Shaping a nanobody interface against NlpE from Bizionia arctica

The target is the copper resistance protein NlpE of Bizionia arctica, or possibly one domain of it. Its binding site combines strands bearing aromatic and aliphatic side chains with loops that carry several polar and acidic residues.

Target sequence: MLIGILFISCDKNDDEPSDCGCNSETNYTITETDSLIGKIYYRSQNSTYNNLYSIIYKEVQYSNSSTFMIVCNEDFLNNEFEDIKNSGESVEVKFSGDLKSICEKPNGPADISYYRIILTSIERL

Starting nanobody: EVQLVESGGGVVQPGGSLRLSCAASGSITSNNTRAWYRQAPGKQRELVALITSEGNIESADSVKGRFTISRVNAKDTVYLQMNSLRPEDTALYYCYMVLRRGYRATDYWGQGTLVTVSS

The two are predicted to dock like this:
Amino acid sequence: MLIGILFISCDKNDDEPSDCGCNSETNYTITETDSLIGKIYYRSQNSTYNNLYSIIYKEVQYSNSSTFMIVCNEDFLNNEFEDIKNSGESVEVKFSGDLKSICEKPNGPADISYYRIILTSIERL
Amino acid sequence: EVQLVESGGGVVQPGGSLRLSCAASGSITSNNTRAWYRQAPGKQRELVALITSEGNIESADSVKGRFTISRVNAKDTVYLQMNSLRPEDTALYYCYMVLRRGYRATDYWGQGTLVTVSS
């Protein structure tokens, strides 16, 4: 009985969707027909979410605002972006995926929005 | 469509104060970030201060302790209180808004209000 109660309490946190992060509910879905273009790069300088790929999306070219989408499922990239990991360069990609809420905002300009993304397609341009 | 209108610029002596205002009109969602930028002759436009819809503030190091950004959401208005003004603060000051609808963002700029600090 008591062991069963303990097990039930622990299980809901491990198996249930989080309020934020890669296992949370999808806030927005980007489809292939949306034809979104972003710039993918490797995060090496931020104390939060370092050593992860991220896509920078701008609705209007040359705008000050941007949306950073930090990749959850990096295996999906199939090593096609190893060249930019060390170079610090970014490349244009056409992409789709499910956007999730971020748990902890990285240090950086406050006019940048952040999401986590589970990619469903990506094409290097 | 959103329109931003600045006011409060003028000529002041060093050490003086000014308060800039920027009123927004149009279709404005609650998820918006307000900021002031400035551009001195021959220089690039630079961020002065920024305030998010959640009230988080960023300021340029050159104005920290002297300039204070604030907002009154019921009026869709942002303010910049400028104290201890210096000649190097002379610039055209632009109001700025990022209006967010989900992951999409649209930038809006005012026409600018001139601040001149000189004796």
């Amino acid at each position: 009985m008591l062991i069963g109660i303990l097990f039930i309490s622990c299980d809901k946190n491990d198996d249930e969707p989080s309020d934020c992060g890669c296992n949370s509910e999808t806030n927005y879905t980007i489809t292939e027909t949306d034809s979104l273009i972003g710039k993918i790069y490797y995060r090496s300088q931020n104390s939060t979410y370092n050593n992860l790929y991220s896509i920078i999306y701008k609705e209007v070219q040359y705008s000050n605002s941007s949306t950073f989408m930090i990749v959850c499922n990096e295996d999906f990239l199939n090593n096609e972006f190893e060249d930019i990991k060390n170079s610090g360069e970014s490349v244009e990609v056409k992409f789709s995926g499910d956007l999730k809420s971020i748990c902890e905002k990285p240090n950086g300009p406050a006019d940048i929005s952040y999401y986590r993304i589970i990619l469903t397609s990506i094409e290097r341009l | 469509e959103v329109q931003l209108v600045e006011s409060g610029g003028g000529v002041v002596q060093p050490g003086g104060s000014l308060r800039l205002s920027c009123a927004a009109s149009g279709s404005i969602t609650s998820n918006n970030t307000r900021a002031w930028y400035r551009q001195a002759p021959g220089k690039q436009r630079e961020l002065v201060a920024l305030i998010t819809s959640e009230g988080n503030i960023e300021s340029a190091d050159s104005v920290k302790g002297r300039f204070t950004i604030s907002r009154v959401n019921a009026k869709d208005t942002v303010y910049l209180q400028m104290n201890s003004l210096r000649p190097e603060d002379t610039a055209l000051y632009y109001c700025y808004m990022v209006l967010r609808r989900g992951y999409r963002a649209t930038d809006y700029w005012g026409q600018g209000t001139l601040v001149t600090v000189s004796s």

All structures and binding changes come from computational prediction, not measurement. Residues are numbered sequentially along each chain, without an antibody numbering scheme. Each variant is built on and compared with the parent sequence, the best design up to that point.

The first variant has asparagine in place of Tyr96, a CDR3 residue that rests against target Asn64. Should the binder carry this mutation, its predicted affinity rises greatly, and the variant becomes the parent sequence. Asn96 only grazes target Ser63, but the pose shifts: binder Thr33 gains a hydrogen bond to target Asp111 and framework Tyr37 meets target Ser63, while some CDR3 hydrogen bonds disappear. The smaller side chain probably lets the nanobody settle differently.

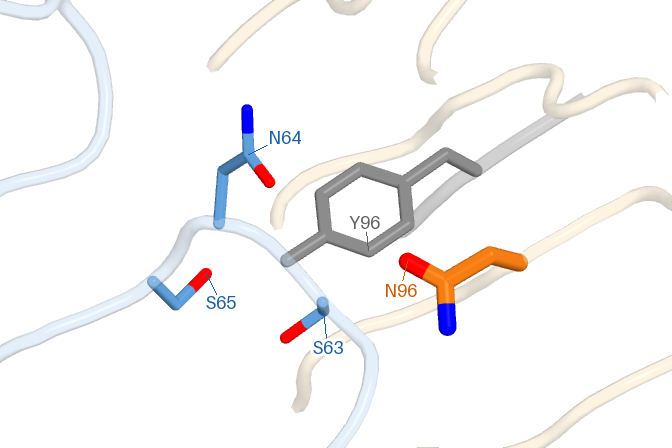
Asparagine (orange) in place of Tyr96 (gray), with target Ser63, Asn64 and Ser65 in blue. In every panel, a dashed line is a polar contact in that particular model; only those that persist from model to model count as bonds in the text.

The next combines aspartate in place of CDR2 Leu50 with histidine in place of Arg100 and arginine in place of Tyr103, both in CDR3. Leu50 touches target Asp111, Arg100 forms a salt bridge with it, and Tyr103 occupies a hydrophobic pocket of target Tyr28, Ile30, Leu36, Tyr57, Met69, Leu99 and Tyr115. This binder is predicted to underperform the parent sequence by far. No reliable pose emerges. Charge in the pocket is a plausible cause, though the mutations cannot be separated.

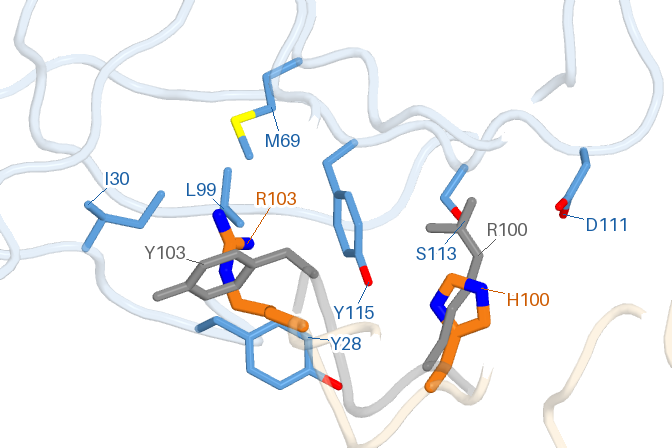
Arginine and histidine in place of Tyr103 and Arg100, overlaid on the parent pose near target Tyr28, Leu99 and Asp111.

Another variant has serine in place of CDR1 Thr33, tyrosine in place of Leu50 and glutamine in place of CDR3 Asp107. Thr33 and Leu50 contact target Asp111, and Asp107 lies against target Val60. Assuming the binder acquires all three, the modelled complex is much less stable. Each new side chain makes only glancing contact, and binder Tyr37 loses its hold on target Ser63 and Asn64, suggesting a poorer fit to the loops.

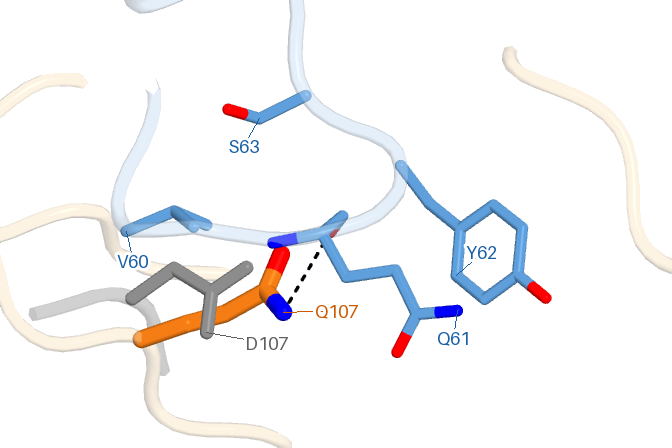
Glutamine in place of Asp107, beside target Val60 to Ser63.

Glutamine in place of Ala105, a CDR3 residue whose backbone hydrogen-bonds to target Glu59, yields a binder predicted to grip more firmly, and it is carried forward. Gln105 keeps that bond and adds others to the target's Thr67 and the backbone of Tyr57 and Glu59. Its long amide side chain apparently reaches polar groups that a methyl cannot.

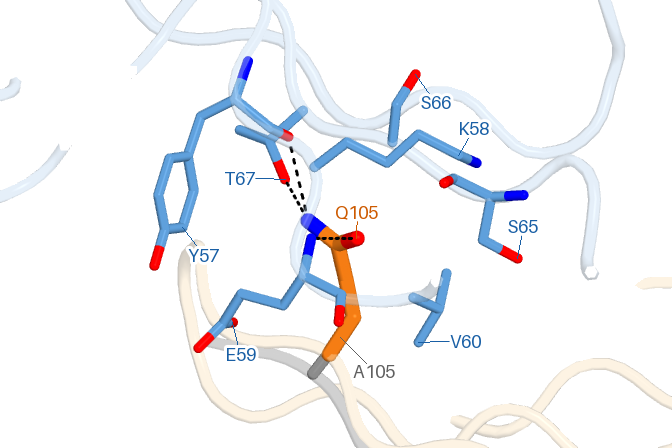
Glutamine in place of Ala105, with target Tyr57, Glu59, Ser66 and Thr67.

Aspartate in place of Arg104 alters a CDR3 residue that forms a salt bridge with target Glu59. After this mutation, the binder is expected to hold on far more loosely. It cannot be placed with confidence, probably because an attractive charge pair has become a repulsive one.

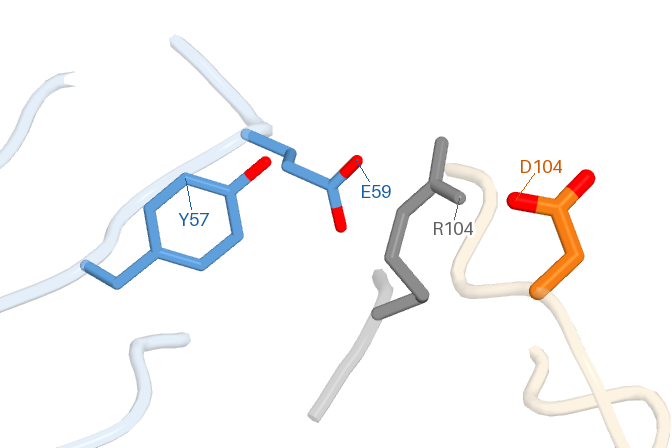
Aspartate in place of Arg104, overlaid on the parent pose near target Tyr57 and Glu59.

Serine in place of Gly102 adds a side chain where the CDR3 backbone hydrogen-bonds to target Tyr115. The predicted consequence is roughly preserved binding, and the parent sequence stays. Ser102 retains the bond and touches target Tyr28, a contact that seems to add little.

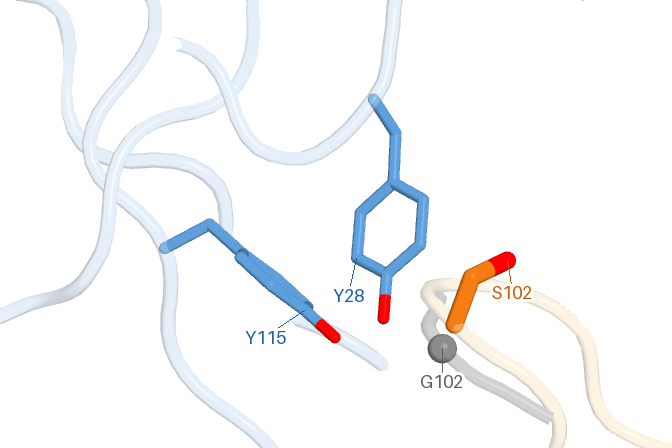
Serine in place of Gly102, with target Tyr28 and Tyr115.

Aspartate in place of Tyr103 changes the residue that fills the pocket and bonds through its backbone to target Thr67. Should the binder carry it, computed affinity falls steeply. No dependable pose remains. A short carboxylate presumably leaves the pocket unfilled and is costly to strip of water.

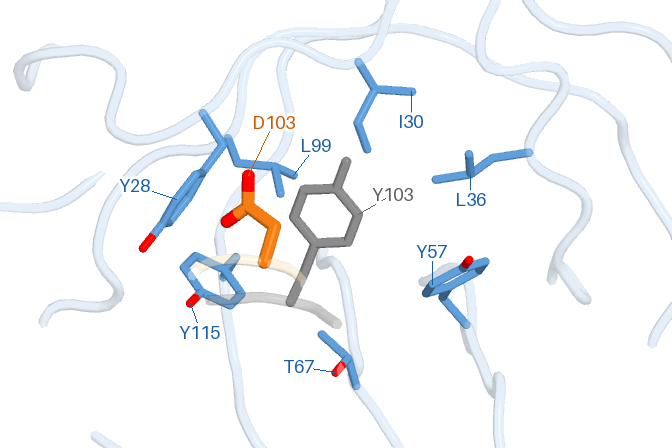
Aspartate in place of Tyr103, overlaid on the parent pose among target Tyr28, Ile30, Leu36 and Tyr57.

Next come methionine in place of Arg34, phenylalanine in place of Tyr103 and serine in place of Gln105. Arg34, in CDR1, has no lasting target contact, Tyr103 fills the pocket, and Gln105 bonds to target Tyr57, Glu59 and Thr67. This variant is predicted to bind less well than the parent sequence. Met34 remains uninvolved, Phe103 occupies the pocket without the backbone bond to Thr67, and Ser105 keeps only its backbone bond to Glu59. Lost hydrogen bonds may explain the decline, but no single mutation can be blamed.

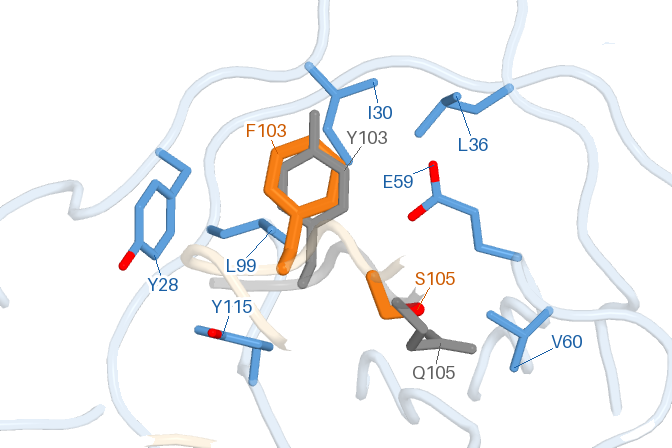
Phenylalanine and serine in place of Tyr103 and Gln105, with target Tyr28, Ile30, Glu59 and Tyr115.

Lysine in place of Tyr103 exchanges the ring in the pocket for a flexible, positive side chain. Assuming this change, the predicted complex is far less stable. Its pose is unresolved, and together with the aspartate result this suggests that the pocket rejects charge of either sign.

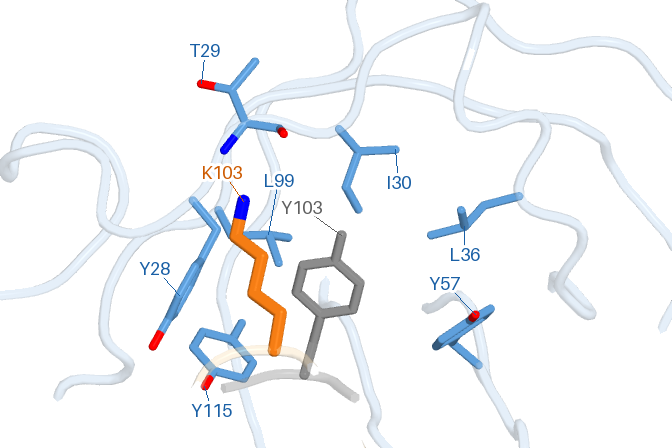
Lysine in place of Tyr103, overlaid on the parent pose among target Tyr28, Ile30, Leu36 and Leu99.

Glutamate in place of Gly102, the backbone partner of target Tyr115, yields a binder expected to grip much less firmly. There is no trustworthy pose to explain why, although a charged group may sit poorly beside target Tyr28 and Tyr115.

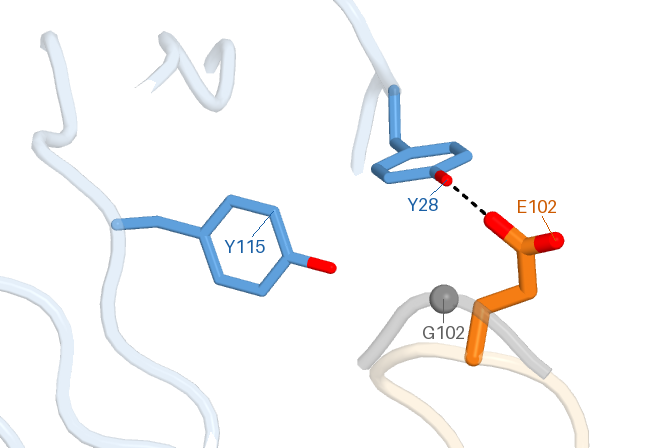
Glutamate in place of Gly102, with target Tyr28 and Tyr115.

Isoleucine in place of Thr33 changes a residue that both touches and hydrogen-bonds to target Asp111. After the mutation, the modelled binder holds on about as tightly, and threonine is retained. Ile33 keeps the contact without the hydrogen bond, and binder Arg100 loses its salt bridge to Asp111, so neither polar interaction appears essential.

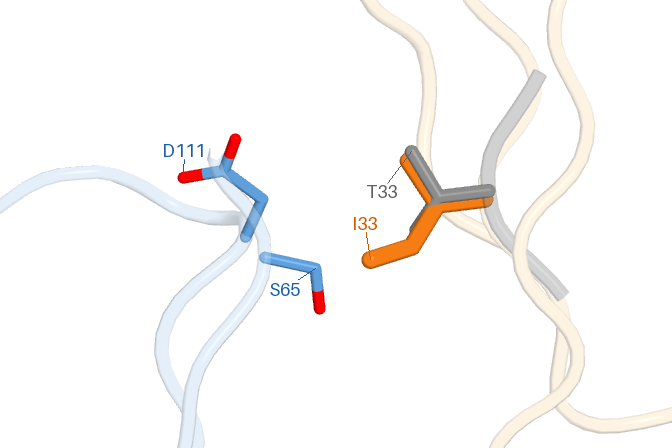
Isoleucine in place of Thr33, with target Ser65 and Asp111.

Valine in place of Gly102 puts a branched side chain at the backbone link to target Tyr115. The computed consequence is greatly weakened binding. No pose is well defined; branching may restrict the loop in a way that serine does not.

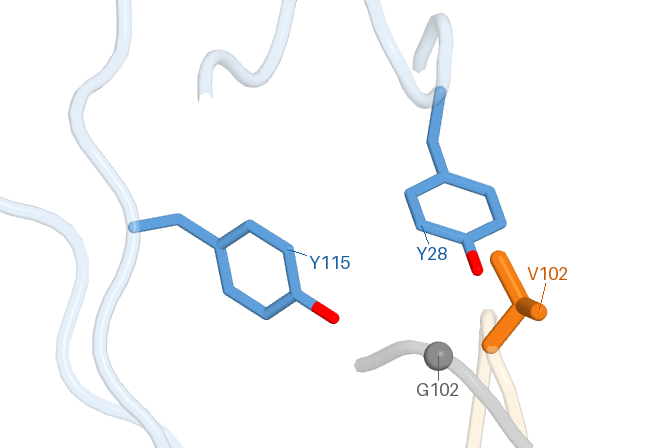
Valine in place of Gly102, overlaid on the parent pose near target Tyr28 and Tyr115.

Leucine in place of Arg104 makes the partner of target Glu59 nonpolar. Should the binder carry it, predicted affinity drops sharply. The binder again lacks a credible pose, which suggests that losing the arginine is damaging even without charge repulsion.

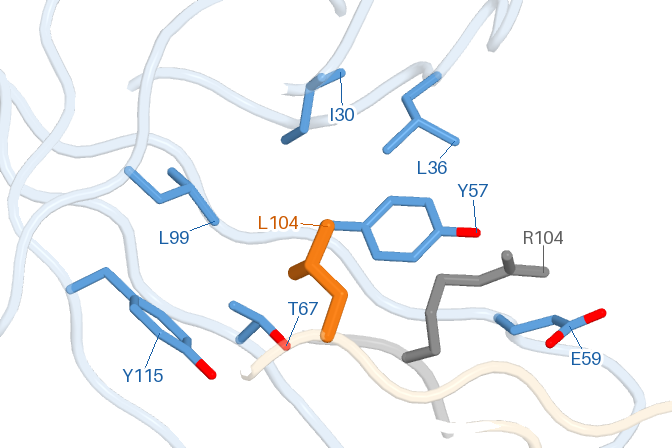
Leucine in place of Arg104, with target Tyr57, Glu59 and Thr67.

A further variant has tryptophan in place of CDR2 Glu58, leucine in place of Arg100 and valine in place of CDR3 Thr106. Glu58 bonds to the backbone of target Ala110, Arg100 bonds to target Ser66, Asp111 and Ser113, and Thr106 brushes target Val60. In predicted binding, this design falls far short of the parent sequence. With no reliable pose, the contacts cannot identify the cause.

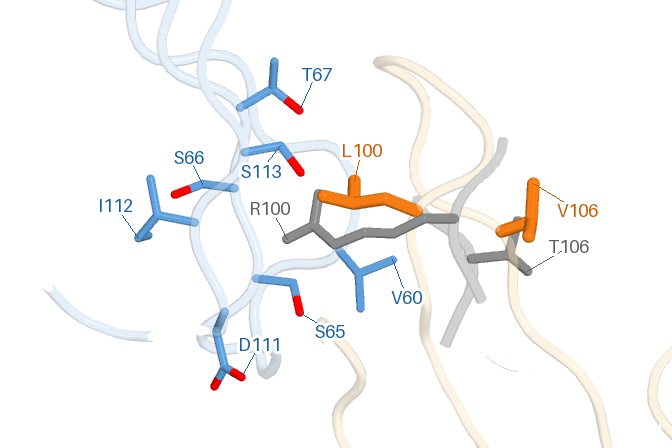
Leucine and valine in place of Arg100 and Thr106, with target Val60, Ser66, Asp111 and Ser113.

Leucine in place of Asp107 sets a hydrophobic residue where the acid touches target Val60. Assuming the binder acquires it, the computed complex is less stable. Leu107 still meets Val60, but binder Tyr103 and Gln105 lose hydrogen bonds to target Thr67 and Tyr57, respectively. A locally reasonable match seems to unsettle the rest of CDR3.

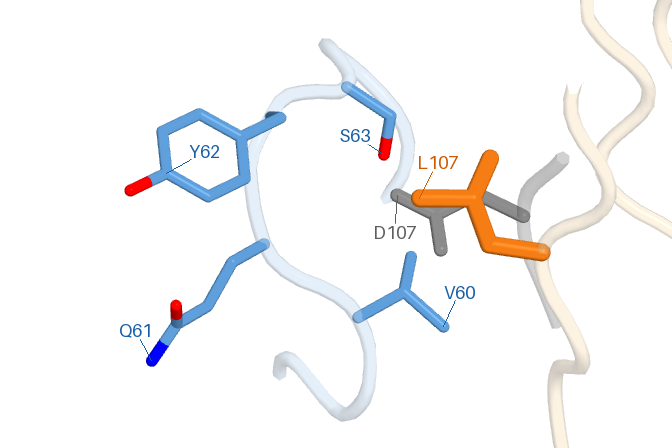
Leucine in place of Asp107, beside target Val60 to Ser63.

Asparagine in place of Leu50, serine in place of Glu54 and leucine in place of Arg100 arrive together. Leu50 and Arg100 both contact target Asp111, whereas Glu54, in CDR2, has no steady partner. The combination yields a binder predicted to grip more firmly, and it becomes the parent sequence. Leu100 lies along target Asp111, Ile112 and Ser113, Asn50 has no regular contact, and Ser54 skims Asp111, to which binder Ser53 now hydrogen-bonds. Packing and new hydrogen bonds may offset the lost salt bridge, and removing an acid near Asp111 may help, but the credit belongs to the set.

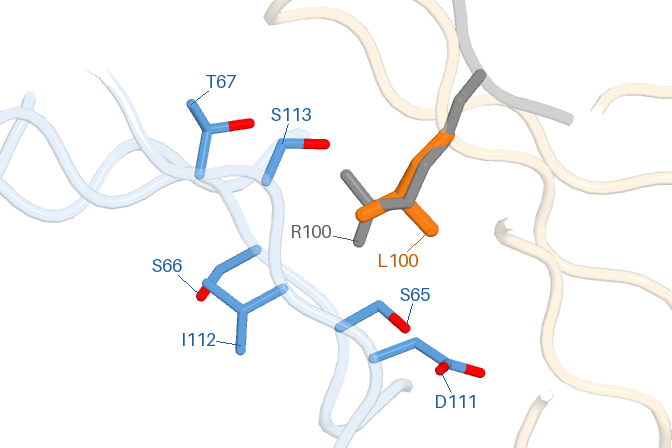
Leucine in place of Arg100, with target Asp111, Ile112 and Ser113.

Alanine in place of Gly102 adds a methyl where the backbone now bonds to target Ser113 as well as Tyr115. After this mutation, the binder is predicted to hold on far more loosely. No convincing pose is found. The loop may favor glycine's conformational freedom, yet size alone is an inadequate explanation, since serine is tolerated in the earlier parent sequence.

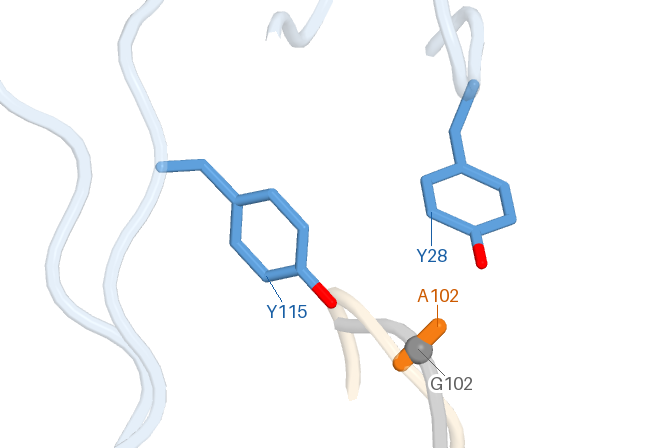
Alanine in place of Gly102, with target Tyr28 and Tyr115.

Threonine in place of Arg104 puts a small polar residue at the salt bridge to target Glu59. The expected consequence is much weaker binding. The pose is uncertain, and the likely reason is shared with aspartate and leucine: none offers Glu59 a positive charge.

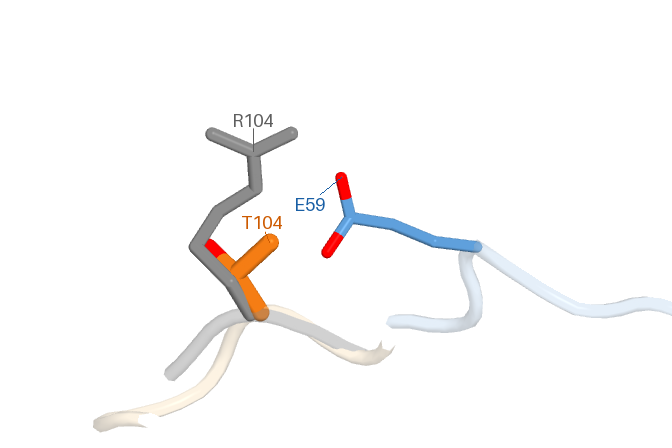
Threonine in place of Arg104, overlaid on the parent pose near target Glu59.

The best design overall carries Asn50, Ser54, Asn96, Leu100 and Gln105. It has a confidently modelled interface and is predicted to bind far better than the starting nanobody.

Final sequence: EVQLVESGGGVVQPGGSLRLSCAASGSITSNNTRAWYRQAPGKQRELVANITSSGNIESADSVKGRFTISRVNAKDTVYLQMNSLRPEDTALYYCNMVLLRGYRQTDYWGQGTLVTVSS

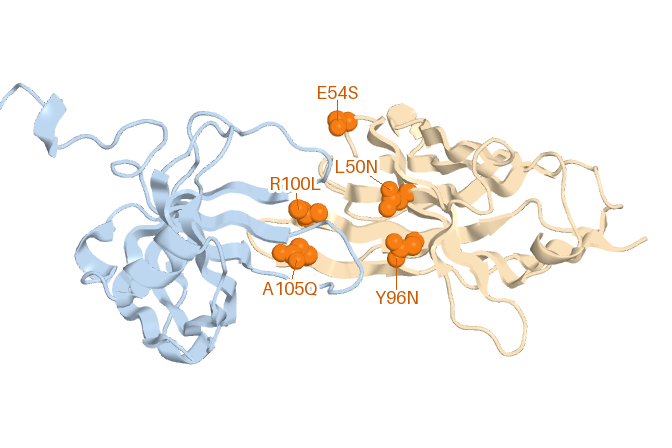
The final complex, with the target in pale blue, the binder in pale orange and the mutated side chains as orange spheres.

The predictions favor a binder anchored by CDR3. Position 103 suits an aromatic ring in the target's hydrophobic pocket, with tyrosine the best supported. Position 104 calls for arginine opposite target Glu59, and position 105 for glutamine, which bonds to the target's backbone and Thr67. Glycine is the safest choice at 102, where serine is the only tolerated replacement among those tried. Asparagine is preferred to tyrosine at 96 and aspartate to leucine at 107; both hydrogen-bond to target Tyr62 in the final model, while framework Tyr37 and Trp109 rest against it.

Around target Asp111 the predictions allow more freedom, accepting threonine or isoleucine at binder position 33 and favoring Leu100 when accompanied by Asn50 and Ser54. They disfavor charge at 103, loss of the arginine at 104, and alanine, valine or glutamate at 102.